# Side-chain swaps in a minibinder against RidA

The target is the enamine deaminase RidA (YjgF/YER057c/UK114 family) from Alphaproteobacteria.

Target sequence: MTLPLQPSYHRRDFTHQEPFNLRALAPPSIRPPFARYSHGIAVPAGYRLVLTSGQLGIGSDEQIPADCEAQAELCFANIAAILAEDGMTLANIVRLNAYVTGREHMQGYMRVRDRQFPGTPPASTLMIVSGFTRPEFVVEIEAIAATPA

Starting binder sequence: MKVTEEERKEARKVALEFLREGGFLDAAAFLVIFGNRKGSPEHKSLGRKLMKIFKKNANKSFKEIQKILIEELEKFYS

Every structure here, and every gain, loss or tie, is computed rather than measured.

## Round 1: A29M

Q: Is the A29M variant predicted to bind less or more avidly than the starting binder, our initial working design?

A: Less avidly. The swap lengthens a small side chain in binder helix 2. Neither version can be placed reliably on the target, so contacts offer no explanation.

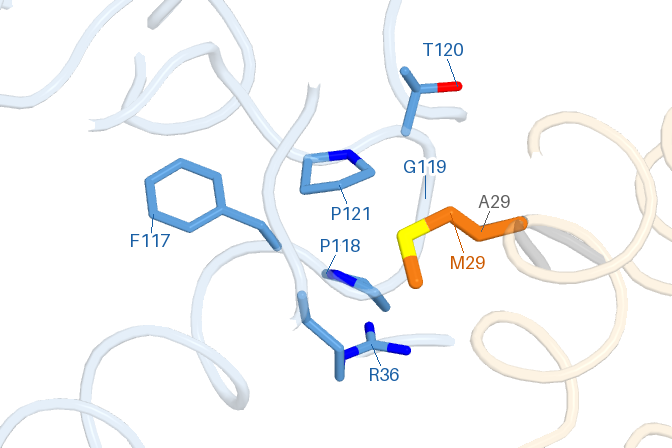
A29M near target R36, F117 and P118, with the old binder laid onto the new pose (old side chain gray, new one orange, target residues blue). Only one of the repeated predictions is pictured each time, with dashes for its possible hydrogen bonds; the text follows the consensus of the predictions, so the two can differ.

## Round 2: I33R

Q: Is I33R likely to make the binder stickier?

A: No, likely less sticky. A branched hydrocarbon in binder helix 2 becomes long and positively charged, but its partners are uncertain before and after.

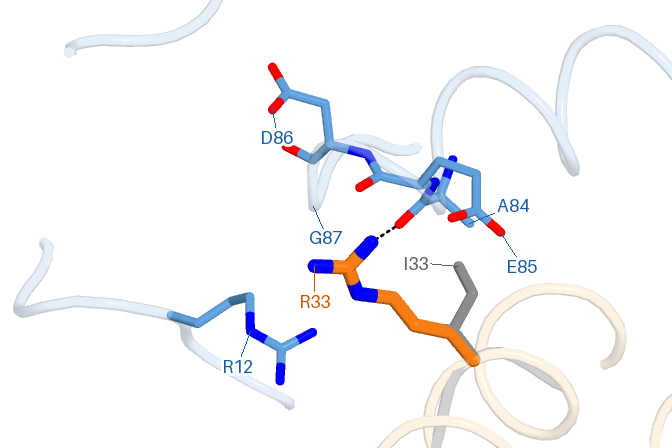
I33R near target R12, E85 and D86, with the old binder laid onto the new pose.

## Round 3: F54M

Q: Should we expect F54M to bind less well than the working design?

A: Yes, less well. Binder helix 3 trades an aromatic ring for a flexible chain. Without a dependable model of either complex, the cause stays open.

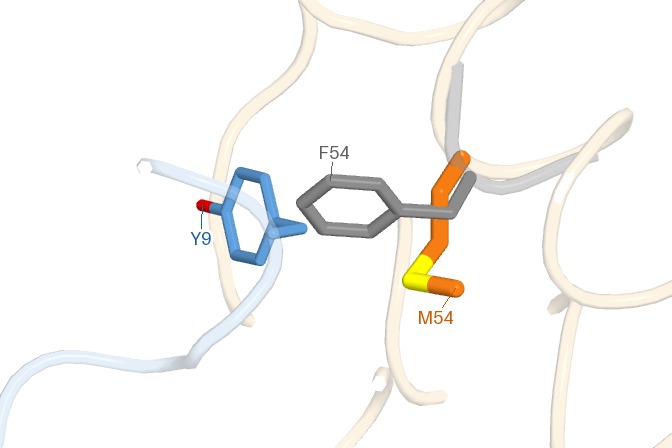
F54M near target Y9, with the old binder laid onto the new pose.

## Round 4: A29F and F30W

Q: With A29F and F30W together, is predicted binding less or more avid?

A: Less avid. Both swaps add aromatic bulk to binder helix 2. The binding geometry remains unsettled, and their effects cannot be separated.

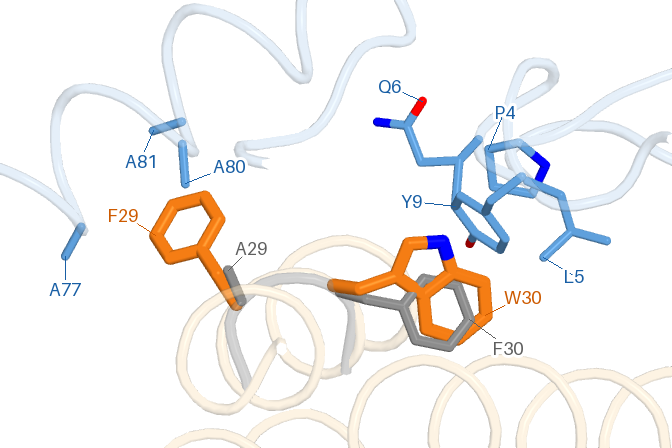
A29F and F30W near target Y9, A77 and A80, with the old binder laid onto the new pose.

## Round 5: I33L

Q: Is I33L likely to give a stickier binder?

A: No, probably a less sticky one. Leucine keeps the size and moves the branch point, but neither model is firm enough to show why that matters.

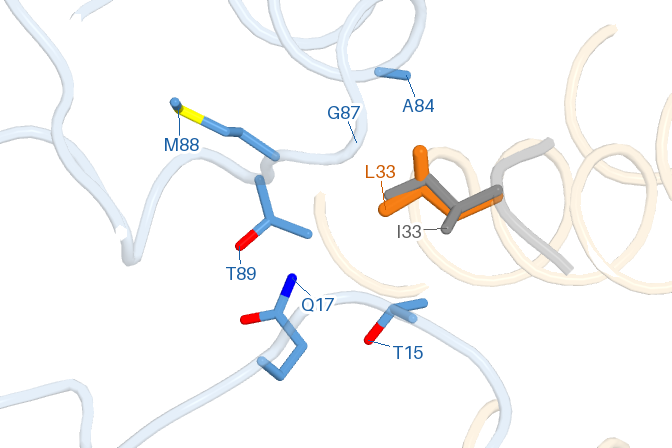
I33L with target T15, A84, G87 and M88.

## Round 6: I33Y

Q: Is I33Y predicted to bind less well than the working design?

A: Yes, less well. Tyrosine brings a ring and a hydroxyl, with no trustworthy contacts to interpret. The starting binder remains the working design.

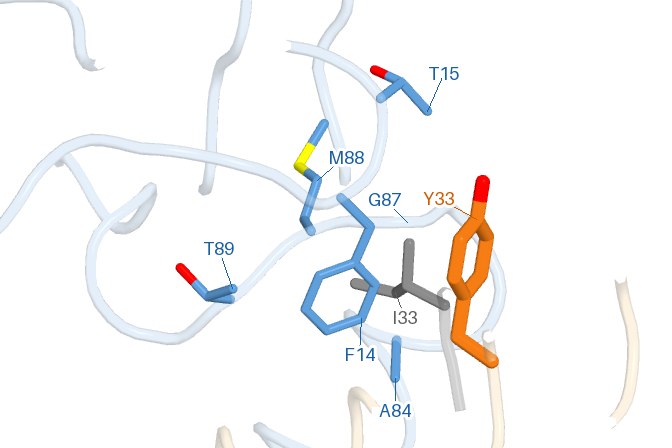
I33Y with target F14, T15, A84 and G87.

## Round 7: A58V

Q: Would you expect A58V to bind less or more avidly?

A: Far more avidly, by prediction. The binder now adopts a credible pose, with its loop residue V58 against target A70, E73 and L74. Valine's two extra methyl groups plausibly fill space along this target helix that alanine cannot reach. A58V joins the working design.

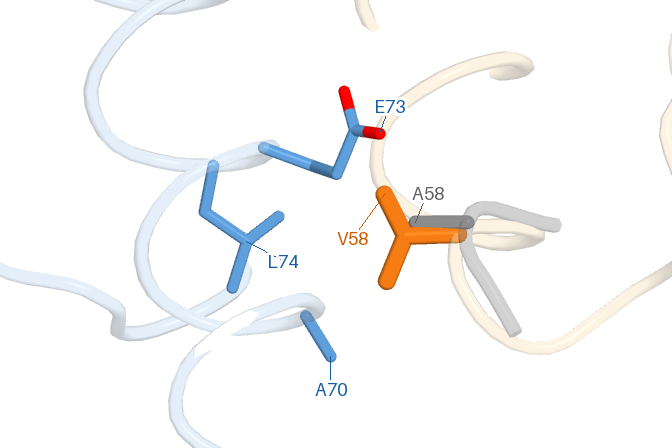
A58V with target A70, E73 and L74.

## Round 8: K55V

Q: Is K55V likely to make this new working design stickier?

A: No, likely less sticky. In binder helix 3, K55 lies against target L74 and A77 and hydrogen-bonds to N78. Valine keeps only L74, and binder R37 also stops packing against target T15. Lysine seems to suit this site by offering both a long nonpolar stem and a polar tip.

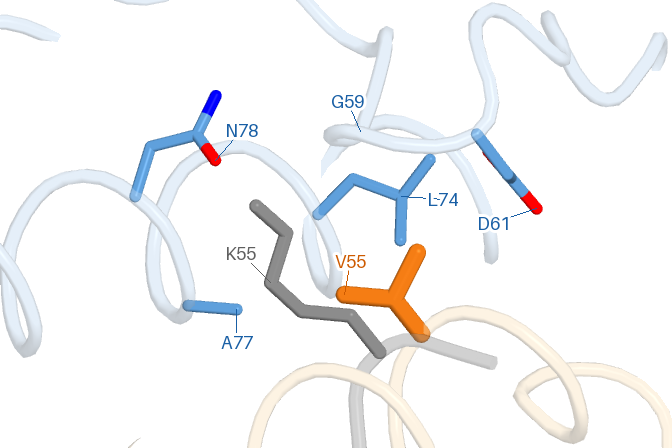
K55V with target L74, A77 and N78.

## Round 9: A29G

Q: Does A29G bind less well in the prediction?

A: Yes, less well. Binder A29 grazes target A84 and T89, while glycine grazes only A84. So small a contact may matter less than glycine's tendency to loosen helices. Methionine also lost here, suggesting a preference for a small helix-forming residue.

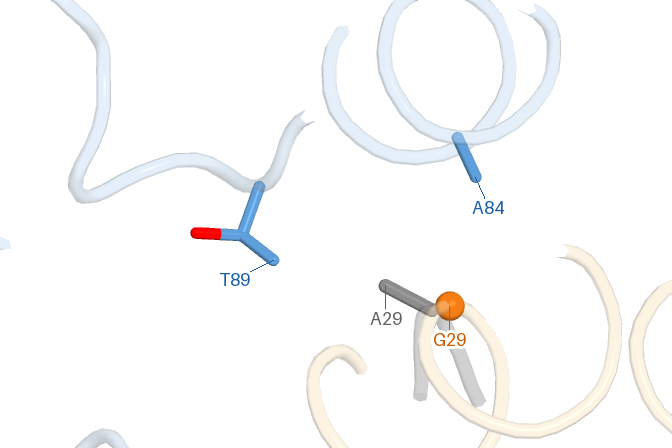
A29G with target A84 and T89.

## Round 10: E17D

Q: Is E17D expected to bind less or more avidly?

A: About equally avidly. Shortening this acid in binder helix 1 removes its salt bridge to target R12 and leaves no lasting contact. The bridge apparently contributes little. The working design keeps E17.

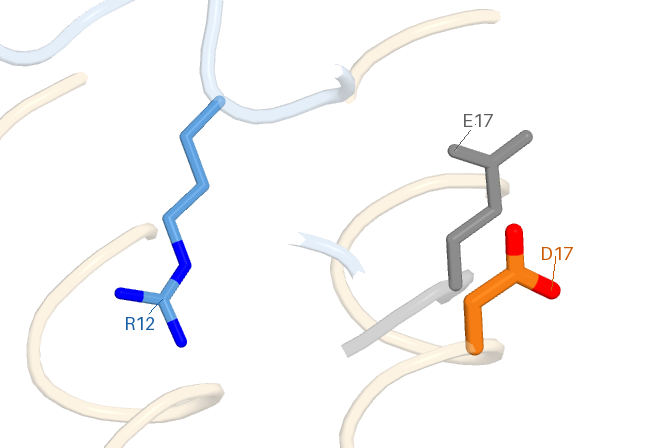
E17D with target R12.

## Round 11: D26A

Q: Is D26A likely to make the binder stickier?

A: No, likely far less sticky. In binder helix 2, D26 hydrogen-bonds to target Y9 and rests against R11. Alanine has no side-chain oxygen for that bond, and the variant loses any reliable placement. The aspartate may help orient the binder.

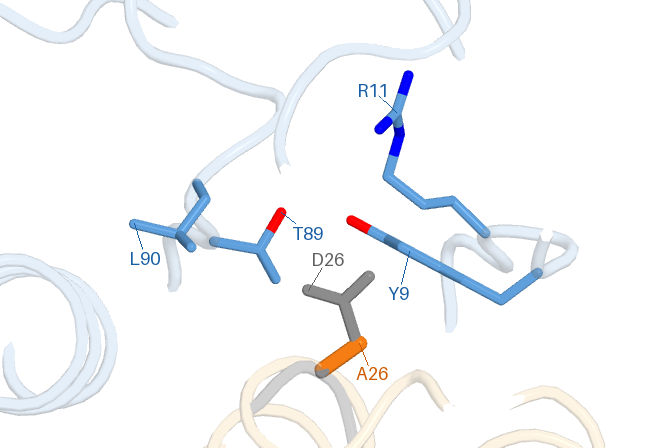
D26A near target Y9 and R11, with the variant laid onto the earlier design's pose.

## Round 12: E21L

Q: Is E21L predicted to bind less well than the working design?

A: Yes, far less well. In binder helix 1, E21 leans on target Y9, whereas leucine only brushes target L5 and Q6. Losing Y9 may contribute, and a greasier side chain clearly does not guarantee closer packing.

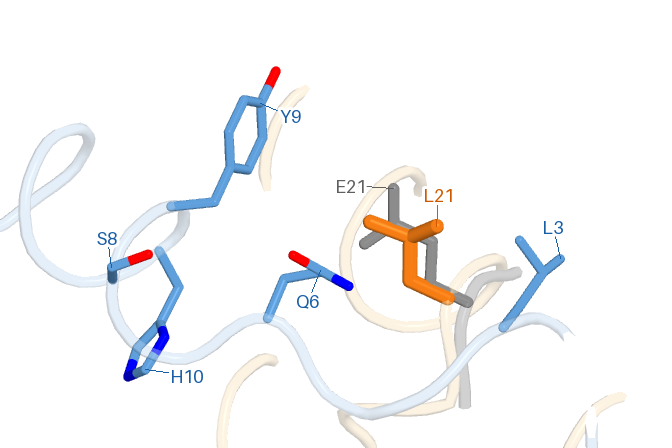
E21L with target Q6, Y9 and H10.

## Round 13: G23S and D26K

Q: Do G23S and D26K together make modelled binding less or more avid?

A: Far less avid. Binder loop position 23 loses its faint touch on target Y9, and K26 gives up target Y9 and R11 to skim A91. The pose shifts: binder V14 meets target R11, while binder R37 loses its hydrogen bond and packing with target T15. Reversing the charge beside R11 is a plausible cause, consistent with D26A, but G23S may share the blame.

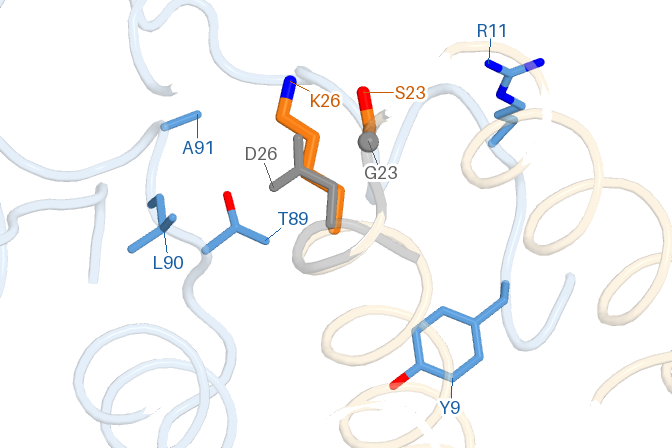
G23S and D26K with target Y9, R11 and A91.

## Round 14: I33L

Q: With binder V58 now present, is I33L likely to add stickiness?

A: No, the variant is likely far less sticky. Binder I33 fits against target A84, G87 and M88, where a helix runs into a loop. Leucine exchanges M88 for target T15, and binder V58 loses target E73. Given the earlier losses with leucine, arginine and tyrosine, isoleucine's particular shape appears to matter.

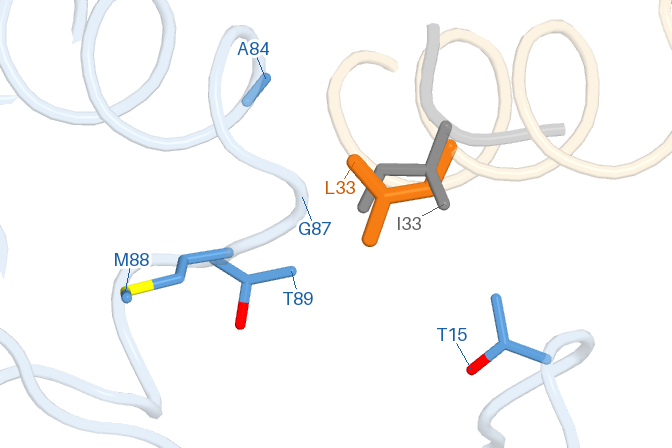
I33L with target T15, A84, G87 and M88.

## Round 15: E17W and R37L

Q: Should a variant carrying E17W and R37L be expected to bind less well?

A: Yes, less well. Binder position 17 trades its salt bridge with target R12 for packing against P7. In binder helix 2, R37 contacts target T15 and H16 and hydrogen-bonds to the T15 backbone, whereas leucine scarcely reaches T15. Since E17D shed the bridge harmlessly, R37L is a reasonable suspect, though tryptophan's bulk is not tested alone.

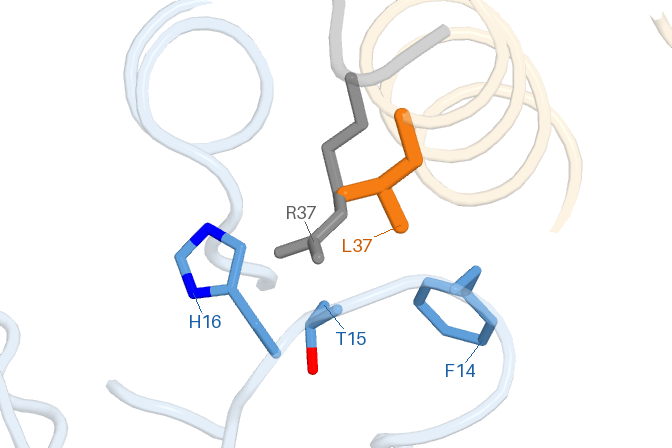
R37L with target F14, T15 and H16.

## Round 16: F62R

Q: Is F62R predicted to bind less or more avidly?

A: More avidly. In binder helix 4, F62 only brushes target P7. In a shifted pose, arginine forms a salt bridge with target E73 and lies against R115. The bridge and packing presumably outweigh repulsion between the two arginines. F62R joins A58V in the working design.

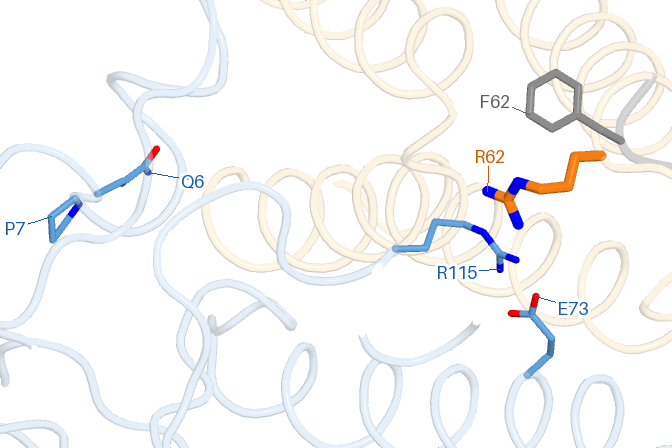
F62R with target P7, E73 and R115.

## Round 17: E10A

Q: Is E10A likely to make the binder stickier?

A: No, likely about unchanged. Neither side chain at this site in binder helix 1 holds a steady target contact, which fits the neutral result. The working design keeps E10.

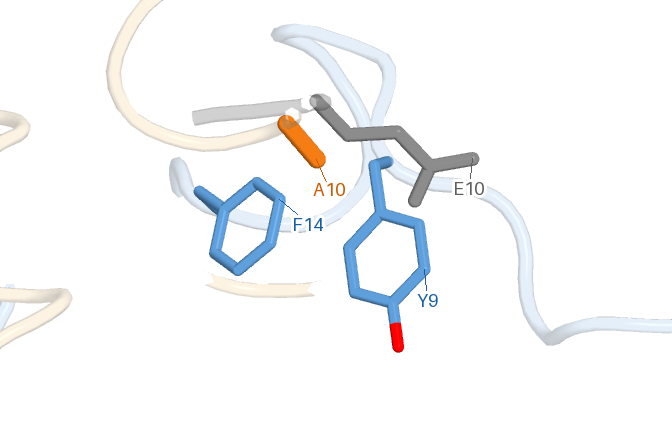
E10A with target Y9 and F14.

## Round 18: N36K and M51F

Q: With N36K and M51F, is the binder predicted to bind less well?

A: No, it is predicted to bind better. In binder helix 2, N36 grazes target A84, while the longer, positive lysine packs against E85 and forms a salt bridge with it. In binder helix 3, F51 keeps methionine's partners, target A80 and A81, perhaps covering their small side chains more fully. The pose also shifts, and neither swap can take sole credit. Both are carried forward.

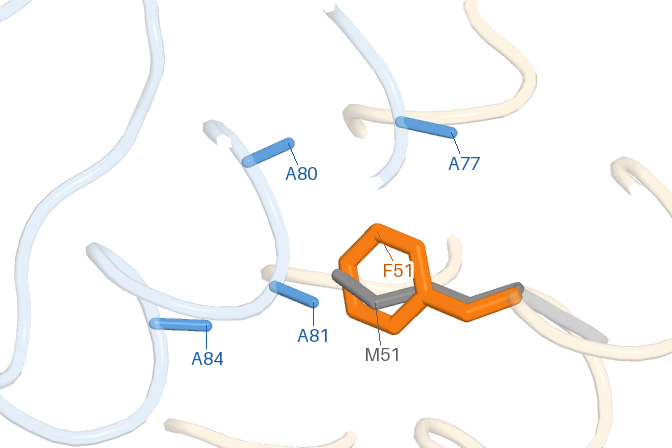
M51F with target A77, A80, A81 and A84.

## What this target wants from a binder

The best design overall carries N36K, M51F, A58V and F62R. Its interface is confidently modelled, and it is predicted to bind far better than the start.

Final sequence: MKVTEEERKEARKVALEFLREGGFLDAAAFLVIFGKRKGSPEHKSLGRKLFKIFKKNVNKSRKEIQKILIEELEKFYS

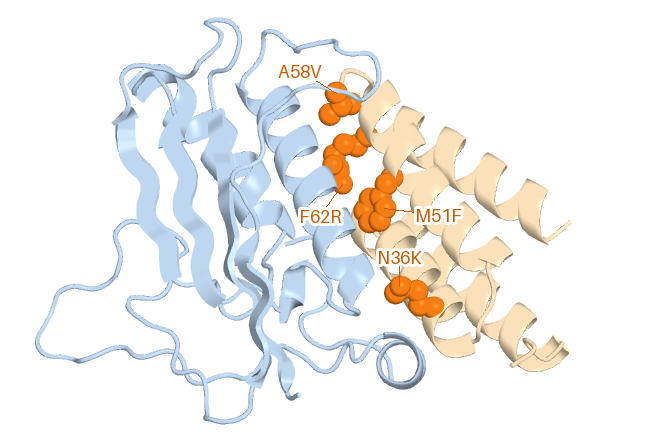
The whole final complex, with the target pale blue, the binder pale orange and the side chains changed by N36K, M51F, A58V and F62R as orange spheres.

The predictions favor nonpolar cover along the target's alanine-rich helix from A70 to E85. Binder L25, V32, I33, F51, F54 and V58 supply it, with the clearest evidence for valine at 58 and isoleucine at 33. Binder K55 adds packing and a hydrogen bond to target N78. Nearby, binder F30 and F34 meet target F14, and binder F18 meets target R11.

They also favor complementary charges around that patch: binder R62 pairs with target E73, binder K36 and R48 with target E85, and binder E21 with target R11. Binder D26 and, less certainly, R37 look worth keeping, although their contacts come from an earlier pose. Binder positions 10 and 17 tolerate alanine and aspartate, respectively.

The predictions argue against reshaping binder I33, enlarging or shrinking A29, giving up the F54 ring for methionine, or replacing E21, D26 or K55 with the nonpolar residues tried here.